The target was a DUF4314 domain-containing protein from Ruminococcus, and the sequence used may cover just one of its domains. The site was a patch of strands, loops and neighboring helix where aspartates lay among hydrophobic side chains. The binder was an antibody Fv.

Target sequence: MRITSRNEVESYRSRYPAGTRICCDCMSDDPRPVPPGTTGTVIGVDDMCSIMVSWDNGQGLSLVPGVDSFHVISQEENISESPDMGMQL

Starting design: VH: EVKLVESGGGLVKPGGSLKLSCAASGFTFSKKSMSWVRQTPEKRLEWVVSILPLDFAGYLDSVKGRFTVSRDNARNILYLQMTSLRSEDTAMYFCARITRRASSSDHVMDVWGAGTSVTVSS VL: DVLMTQTPLSLPVSLGDQASISCRSSQTLLFGNGYNRLDWFLQKPGQSPKLLIYKASNRFSGVPDRFSGSGSGTDFTLKISRVEAEDLGVYYCFQSLSGPFTFGGGTKLEIK

Predicted starting complex, target first:
Amino acid sequence: MRITSRNEVESYRSRYPAGTRICCDCMSDDPRPVPPGTTGTVIGVDDMCSIMVSWDNGQGLSLVPGVDSFHVISQEENISESPDMGMQL
Amino acid sequence: EVKLVESGGGLVKPGGSLKLSCAASGFTFSKKSMSWVRQTPEKRLEWVVSILPLDFAGYLDSVKGRFTVSRDNARNILYLQMTSLRSEDTAMYFCARITRRASSSDHVMDVWGAGTSVTVSS
Amino acid sequence: DVLMTQTPLSLPVSLGDQASISCRSSQTLLFGNGYNRLDWFLQKPGQSPKLLIYKASNRFSGVPDRFSGSGSGTDFTLKISRVEAEDLGVYYCFQSLSGPFTFGGGTKLEIK
């Protein structure tokens, strides 16, 4: 059962803080999607749970949880600050 | 053609309940966030609730605990279950689709229905 | 909550005039170093609202170029360079940065 409270935004902000390195795995519901394998840096998470990313290829599309597939690019410091790293939606 | 059609509005007494429906067509419903927005008799617009594809929902504080948004992806219907209705809930209720703009990272309410009227009166 | 203040409340014009509508927010709407989460809607009589401008300055598909949005942070403006009869109605600004998401009180554009 999915959680339906405002706490989800705060949870996403904790898991994906600004500076997080992230990889797009699939973004299909867009006419010009970010290609699979593209990496980028999280700018932040808004109150719609949109994960705003500055993609290394110059695109600026956000990630939509439940639609897009993505994963955090693991780093030792990043793992220790985000205990829920790798949680998929 | 993208189309949203609300229904289920009506006249109800304070403390009563009502369930609104929004039938969606012309897009992949399960992949879009959706909103309910209401317009008071004074013509003020108030965002009520948004629901994301993972069924996360964010509510206006004054309706939290009384209103529940849900969706039926098989039938392409968005619902708003309203309980403990108050006179200040009197409004035209619109459903709106939220879409991602291809050239930017913004989510916008790009398609709205015509609305369904809710009157809470004793 | 983010308070959105629109001025004027009513804006009477003659057709062909320039019109200017202000929206001020109680908090910045700039998301990081990116974009302002400020949209403009027009509601014509008897219709639902329609999106005009998103991210403060981007015209939505099909919106004439006589509409322009500007501003950043807390102070935003919608301009119509030459008002036409089809432009009459109520204009609302909307912020989607901080929940609860909020609309301005509206500005009615009407003929003198």

The prefixes H: and L: mark the binder's heavy and light chains, and residues without a prefix belong to the target. Numbering is sequential along each chain and follows no antibody scheme. All structures and outcomes here were computed predictions, not laboratory measurements.

In the starting model, H:Lys32 formed a salt bridge with Asp29, H:Arg100 with Asp30 and Asp68, and L:Arg37 with Asp46. Residues from both chains surrounded Met48. Each candidate was built from and compared with the reference, meaning the best design so far.

The first candidate carried H:L54W in CDR-H2, where the leucine lay against Pro65 and Gly66. It scored below the reference and was dropped. The tryptophan kept Pro65 and reached Tyr12 and Cys49 but left Gly66, so the smaller leucine may have fitted this loop better.

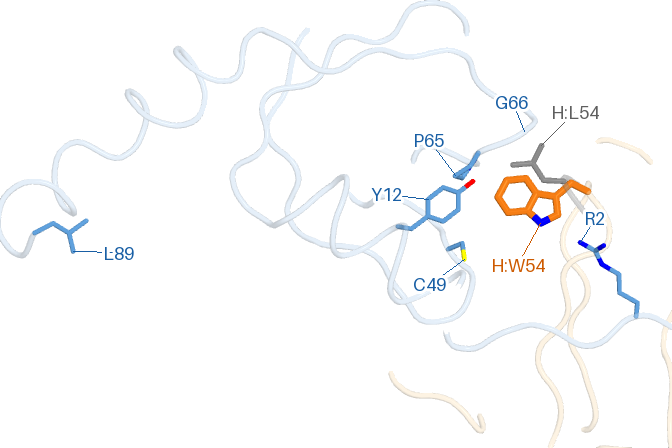
H:L54W is shown near Tyr12, Cys49, Pro65 and Gly66, with the old side chain gray, the new one orange and target residues blue. Dashes in these pictures mark polar contacts in a single prediction; a bond that most other predictions lack is treated as absent in the text.

L:G99F replaced a CDR-L3 glycine whose backbone made a hydrogen bond to Asp47. The replacement was predicted to improve binding, and the candidate became the reference. Phenylalanine preserved that bond and added a ring against Asp47 and Met48, probably burying surface that glycine had left open.

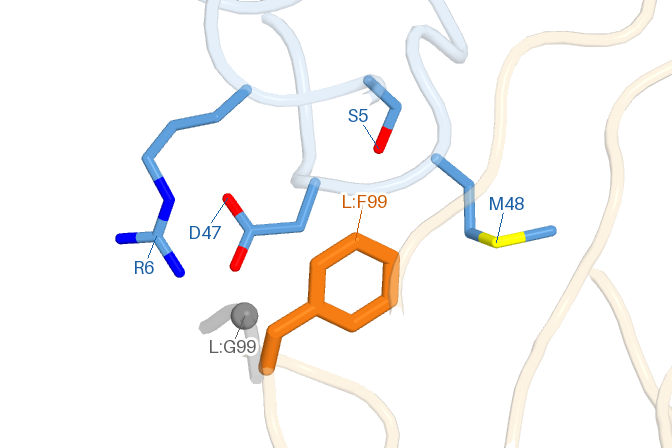
L:G99F is shown with Asp47 and Met48.

H:S104G/L:L97Y changed a CDR-H3 serine that grazed Gly60 and Leu61 and a CDR-L3 leucine that grazed Asp47. The pair was expected to enhance affinity and was carried forward. Neither new residue made a firm contact, but H:Asp106 gained a hydrogen bond to Ser62 and H:His107 met Met48, while H:Ser105 lost its hold on Met52 and Gly60. Glycine may have let the loop resettle, although the two replacements could not be judged separately.

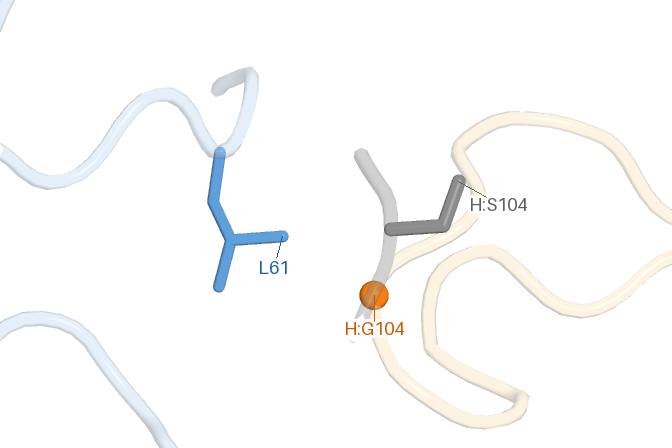
H:S104G is shown beside Leu61, with the old binder overlaid on the new pose.

H:H107D altered a CDR-H3 histidine that hydrogen-bonded to Asp46 and Ser50 and rested on Met48. This was predicted to be harmful, so the histidine stayed. The aspartate lost those contacts and put a negative charge near Asp46, a likely source of repulsion.

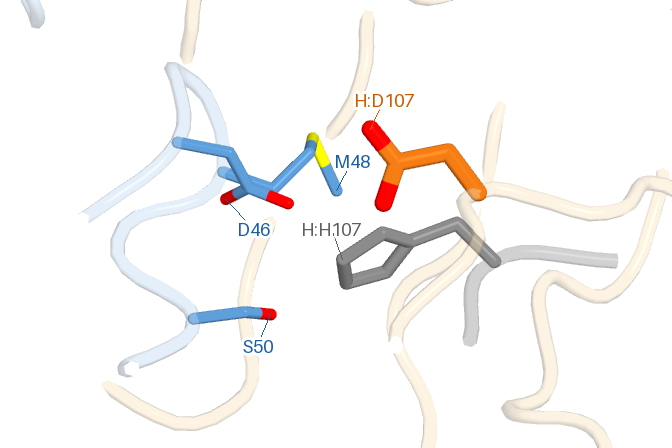
H:H107D is shown with Asp46, Met48 and Ser50.

H:I98Y/L:F101L involved two neighbors of Met48, the isoleucine touching it lightly and the phenylalanine more fully. The candidate scored below the reference. Tyrosine settled against Met48, but leucine had no lasting contact, and a backbone hydrogen bond between H:Ala57 and Ser5 disappeared. The new ring perhaps failed to make up for these losses.

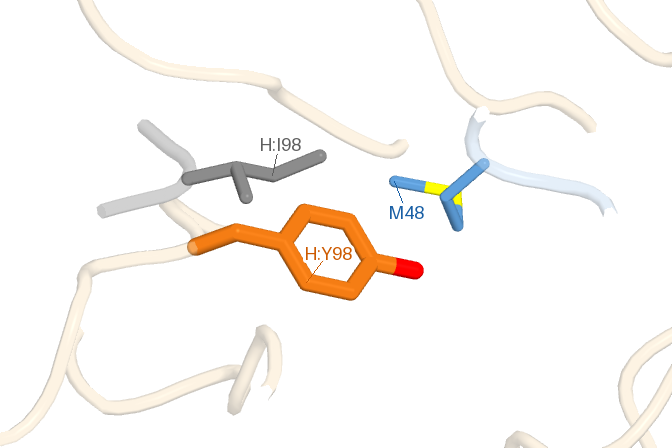
H:I98Y is shown next to Met48.

In H:R100G/L:S98E/L:F99L, the arginine had touched Met27, bonded to the Ser62 backbone and paired with Asp68. The serine had brushed Asp47, and the phenylalanine had covered Asp47 and Met48. The combination was expected to reduce affinity and was discarded. Leucine kept the phenylalanine's partners, but glycine held nothing and glutamate brought like charge close to Asp47. The pose shifted, breaking the salt bridge from H:Lys32 to Asp29. Both charge changes plausibly suited this acidic surface poorly.

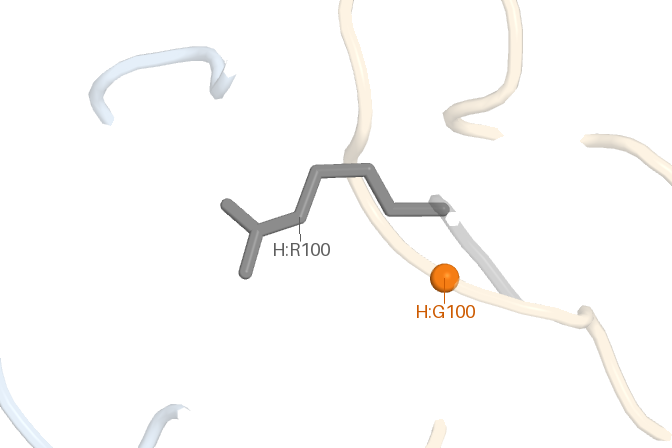
H:R100G is shown with the old binder overlaid on the new pose and no target residue near enough to draw.

H:R101M replaced a CDR-H3 arginine that only skimmed Asp30. It was predicted to be harmless but no gain, and the reference stood. Methionine just reached Leu61, suggesting that the charge at this position had contributed little.

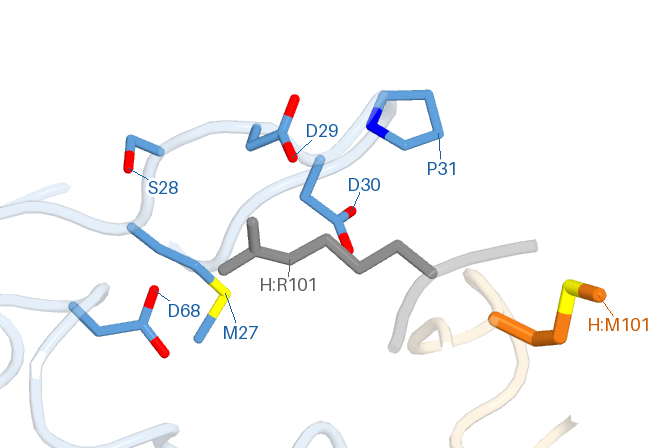
H:R101M is shown near the target loop from Met27 to Pro31, along with Asp68.

H:S33R/H:L52F/H:A57P changed a CDR-H1 serine at the edge of Met48, a CDR-H2 leucine resting on it, and the alanine bonded to the Ser5 backbone. This candidate scored far below the reference. Arginine formed hydrogen bonds to Ser50 and the Met48 backbone, phenylalanine still met Met48, and proline still bonded to Ser5. However, H:Ser50 and L:Phe99 lost Met48, and H:Asp106 lost Ser62. Crowding around the methionine was a possible cause, though no single replacement could be blamed.

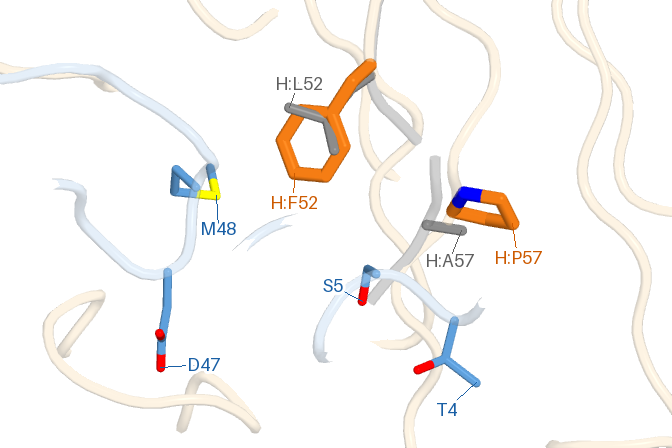
H:A57P and H:L52F are shown with Thr4, Ser5, Asp47 and Met48.

H:R101M/L:G32A/L:G34V joined the earlier methionine replacement to changes at two CDR-L1 glycines, the first just reaching Ile43 and the second lacking a stable contact. The set was predicted to be helpful and became the reference. Alanine and valine both lay against Ile43, and L:Tyr35 gained Met52. Since H:R101M alone had been neutral, the benefit probably came from the light-chain pair covering this hydrophobic strand surface.

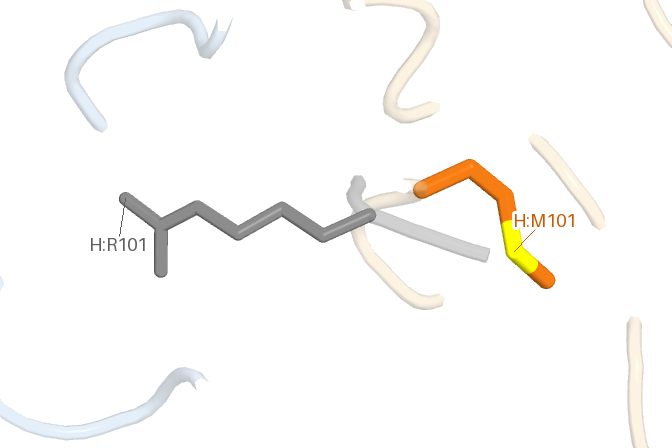
H:R101M is shown with the old binder superimposed on the new pose and no target residue within drawing range.

H:D55G removed a CDR-H2 side chain in glancing contact with Arg2 and Ile3. The candidate scored level with the reference and was not kept. Glycine remained loosely beside Arg2, consistent with a peripheral position.

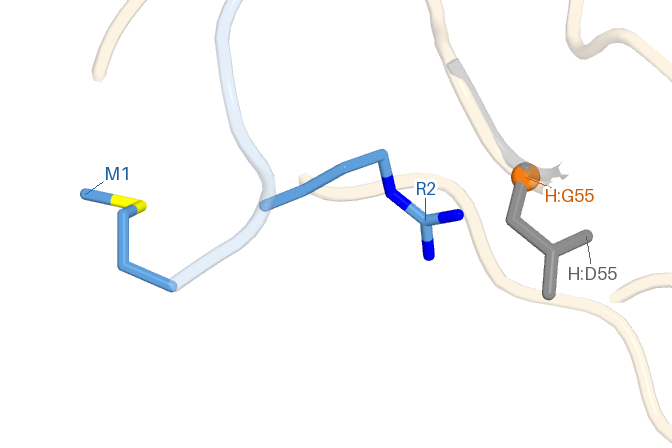
H:D55G is shown with Met1 and Arg2.

H:A102S/H:S105W changed a CDR-H3 alanine that brushed Arg32 and Leu61 and a serine that by now had no consistent partner. Predicted binding was about unchanged, so neither was retained. The new serine stayed marginal, whereas tryptophan spread over Ile43, Met52, Val53, Gly60 and Leu61 and hydrogen-bonded to the Val53 backbone. Meanwhile L:Ala32 and L:Val34 lost Ile43, so one set of contacts may simply have displaced another.

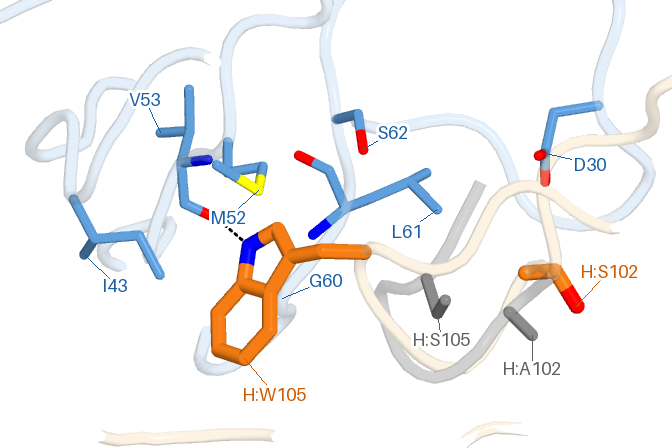
H:S105W and H:A102S are shown with Asp30, Ile43, Met52, Val53, Gly60 and Leu61.

L:F31W enlarged a CDR-L1 ring lying on Gly44, Val45, Asp46 and Met52. The replacement was predicted to be neutral, and phenylalanine remained. Tryptophan touched the same residues while L:Ala32 lost Ile43, so the extra bulk apparently added nothing useful.

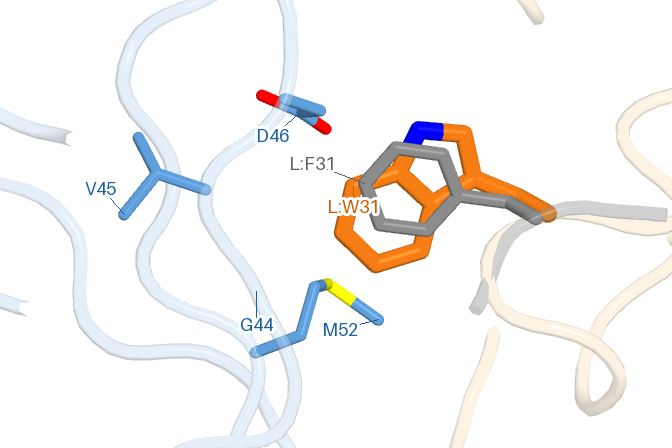
L:F31W is shown with Gly44, Val45, Asp46 and Met52.

H:S105W/L:Y35T/L:N58D altered the same unengaged serine, a CDR-L1 tyrosine lying on Met52, and a CDR-L2 asparagine without a regular partner. This candidate was predicted to improve binding and took over as the reference. Tryptophan again covered the strands and bonded to the Val53 backbone, and H:Gly104 gained a backbone hydrogen bond with Gly60. Threonine only grazed Met52, and aspartate made no steady contact. L:Ala32 lost Ile43 and H:His107 lost Ser50, but this time L:Val34 stayed on Ile43. Shrinking the tyrosine may have made room for the tryptophan, although that pairing was not tested alone.

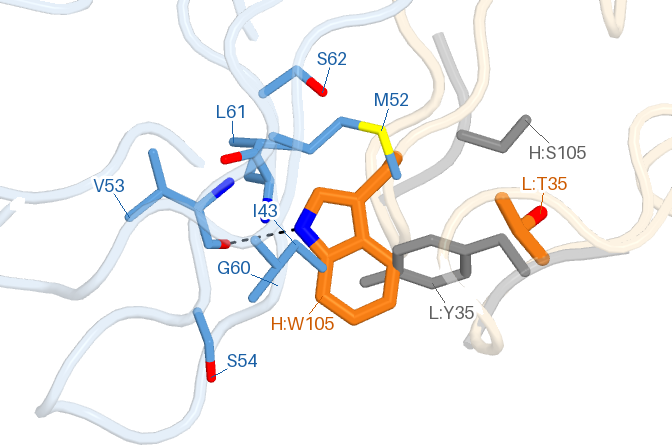
H:S105W and L:Y35T are shown with Ile43, Met52, Val53, Gly60 and Leu61.

H:F56W/L:F31A replaced a CDR-H2 phenylalanine on Glu8 and the CDR-L1 phenylalanine on Val45, Asp46 and Met52. The pair was expected to reduce affinity and was set aside. Tryptophan traded Glu8 for Arg2, Thr4, Tyr12 and Cys49, while alanine kept only a faint touch on Met52. L:Ala32 picked up Ile43 and Met52, but losing the light-chain ring probably cost more than was recovered.

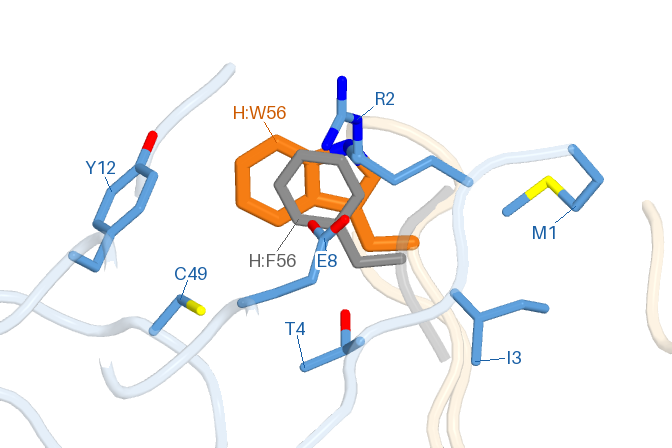
H:F56W is shown with Arg2, Thr4, Glu8, Tyr12 and Cys49.

H:L52H replaced the leucine lying against Met48 and Cys49. It scored on a par with the reference and was not adopted. Histidine met Pro65 instead and H:Phe56 took over Cys49, an exchange that seemed to balance out.

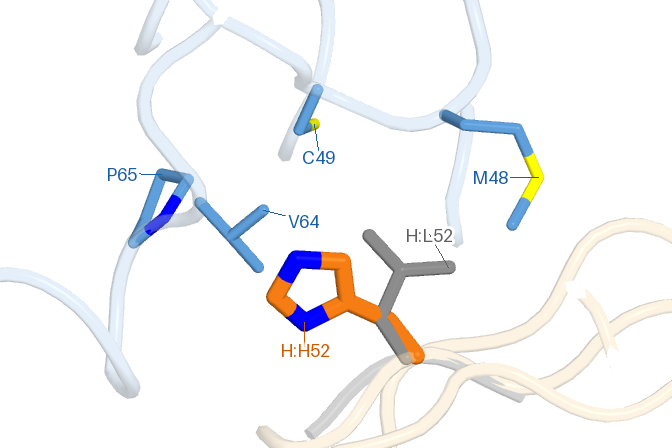
H:L52H is shown with Met48, Cys49, Val64 and Pro65.

The best design overall was the candidate that introduced H:S105W/L:Y35T/L:N58D. It also carried L:G99F, H:S104G/L:L97Y and H:R101M/L:G32A/L:G34V. It scored far above the starting design, and its interface was modelled with confidence.

Final design: VH: EVKLVESGGGLVKPGGSLKLSCAASGFTFSKKSMSWVRQTPEKRLEWVVSILPLDFAGYLDSVKGRFTVSRDNARNILYLQMTSLRSEDTAMYFCARITRMASGWDHVMDVWGAGTSVTVSS VL: DVLMTQTPLSLPVSLGDQASISCRSSQTLLFANVTNRLDWFLQKPGQSPKLLIYKASDRFSGVPDRFSGSGSGTDFTLKISRVEAEDLGVYYCFQSYSFPFTFGGGTKLEIK

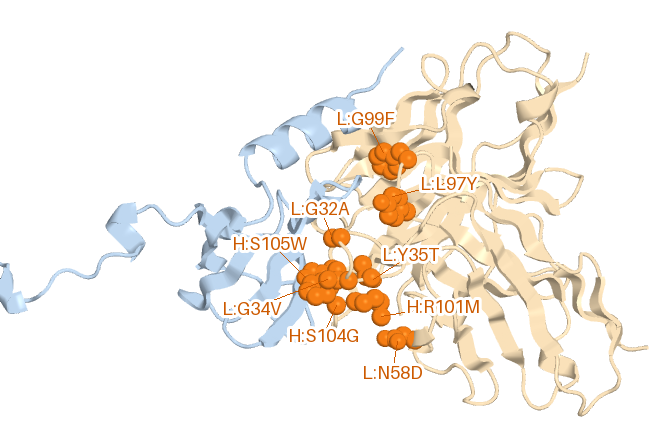
The final complex is shown with the target pale blue, the binder pale orange and side chains that differ from the start as orange spheres.

Taken together, the predictions favored a binder that met the target's aspartates with positive charge and covered the hydrophobic surface between them. The charged contacts came from H:Lys32 at Asp29, H:Arg100 at Asp30 and Asp68, and L:Arg37 at Asp46. Around Met48, the preferred arrangement had aromatic rings at L:99 and L:101, with modest side chains at H:33, H:50 and H:52. Leucine suited H:54 beside Pro65 and Gly66.

On the strands bearing Ile43 and Met52, the predictions favored an aromatic residue at L:31, valine at L:34, and tryptophan at H:105 in the company of glycine at H:104 and threonine at L:35. Most of these preferences came from combined replacements and were correspondingly less certain. The predictions argued against placing acidic side chains beside Asp46 or Asp47, stripping the side chains from H:Arg100 or L:Phe31, and adding bulk that displaced existing contacts around Met48.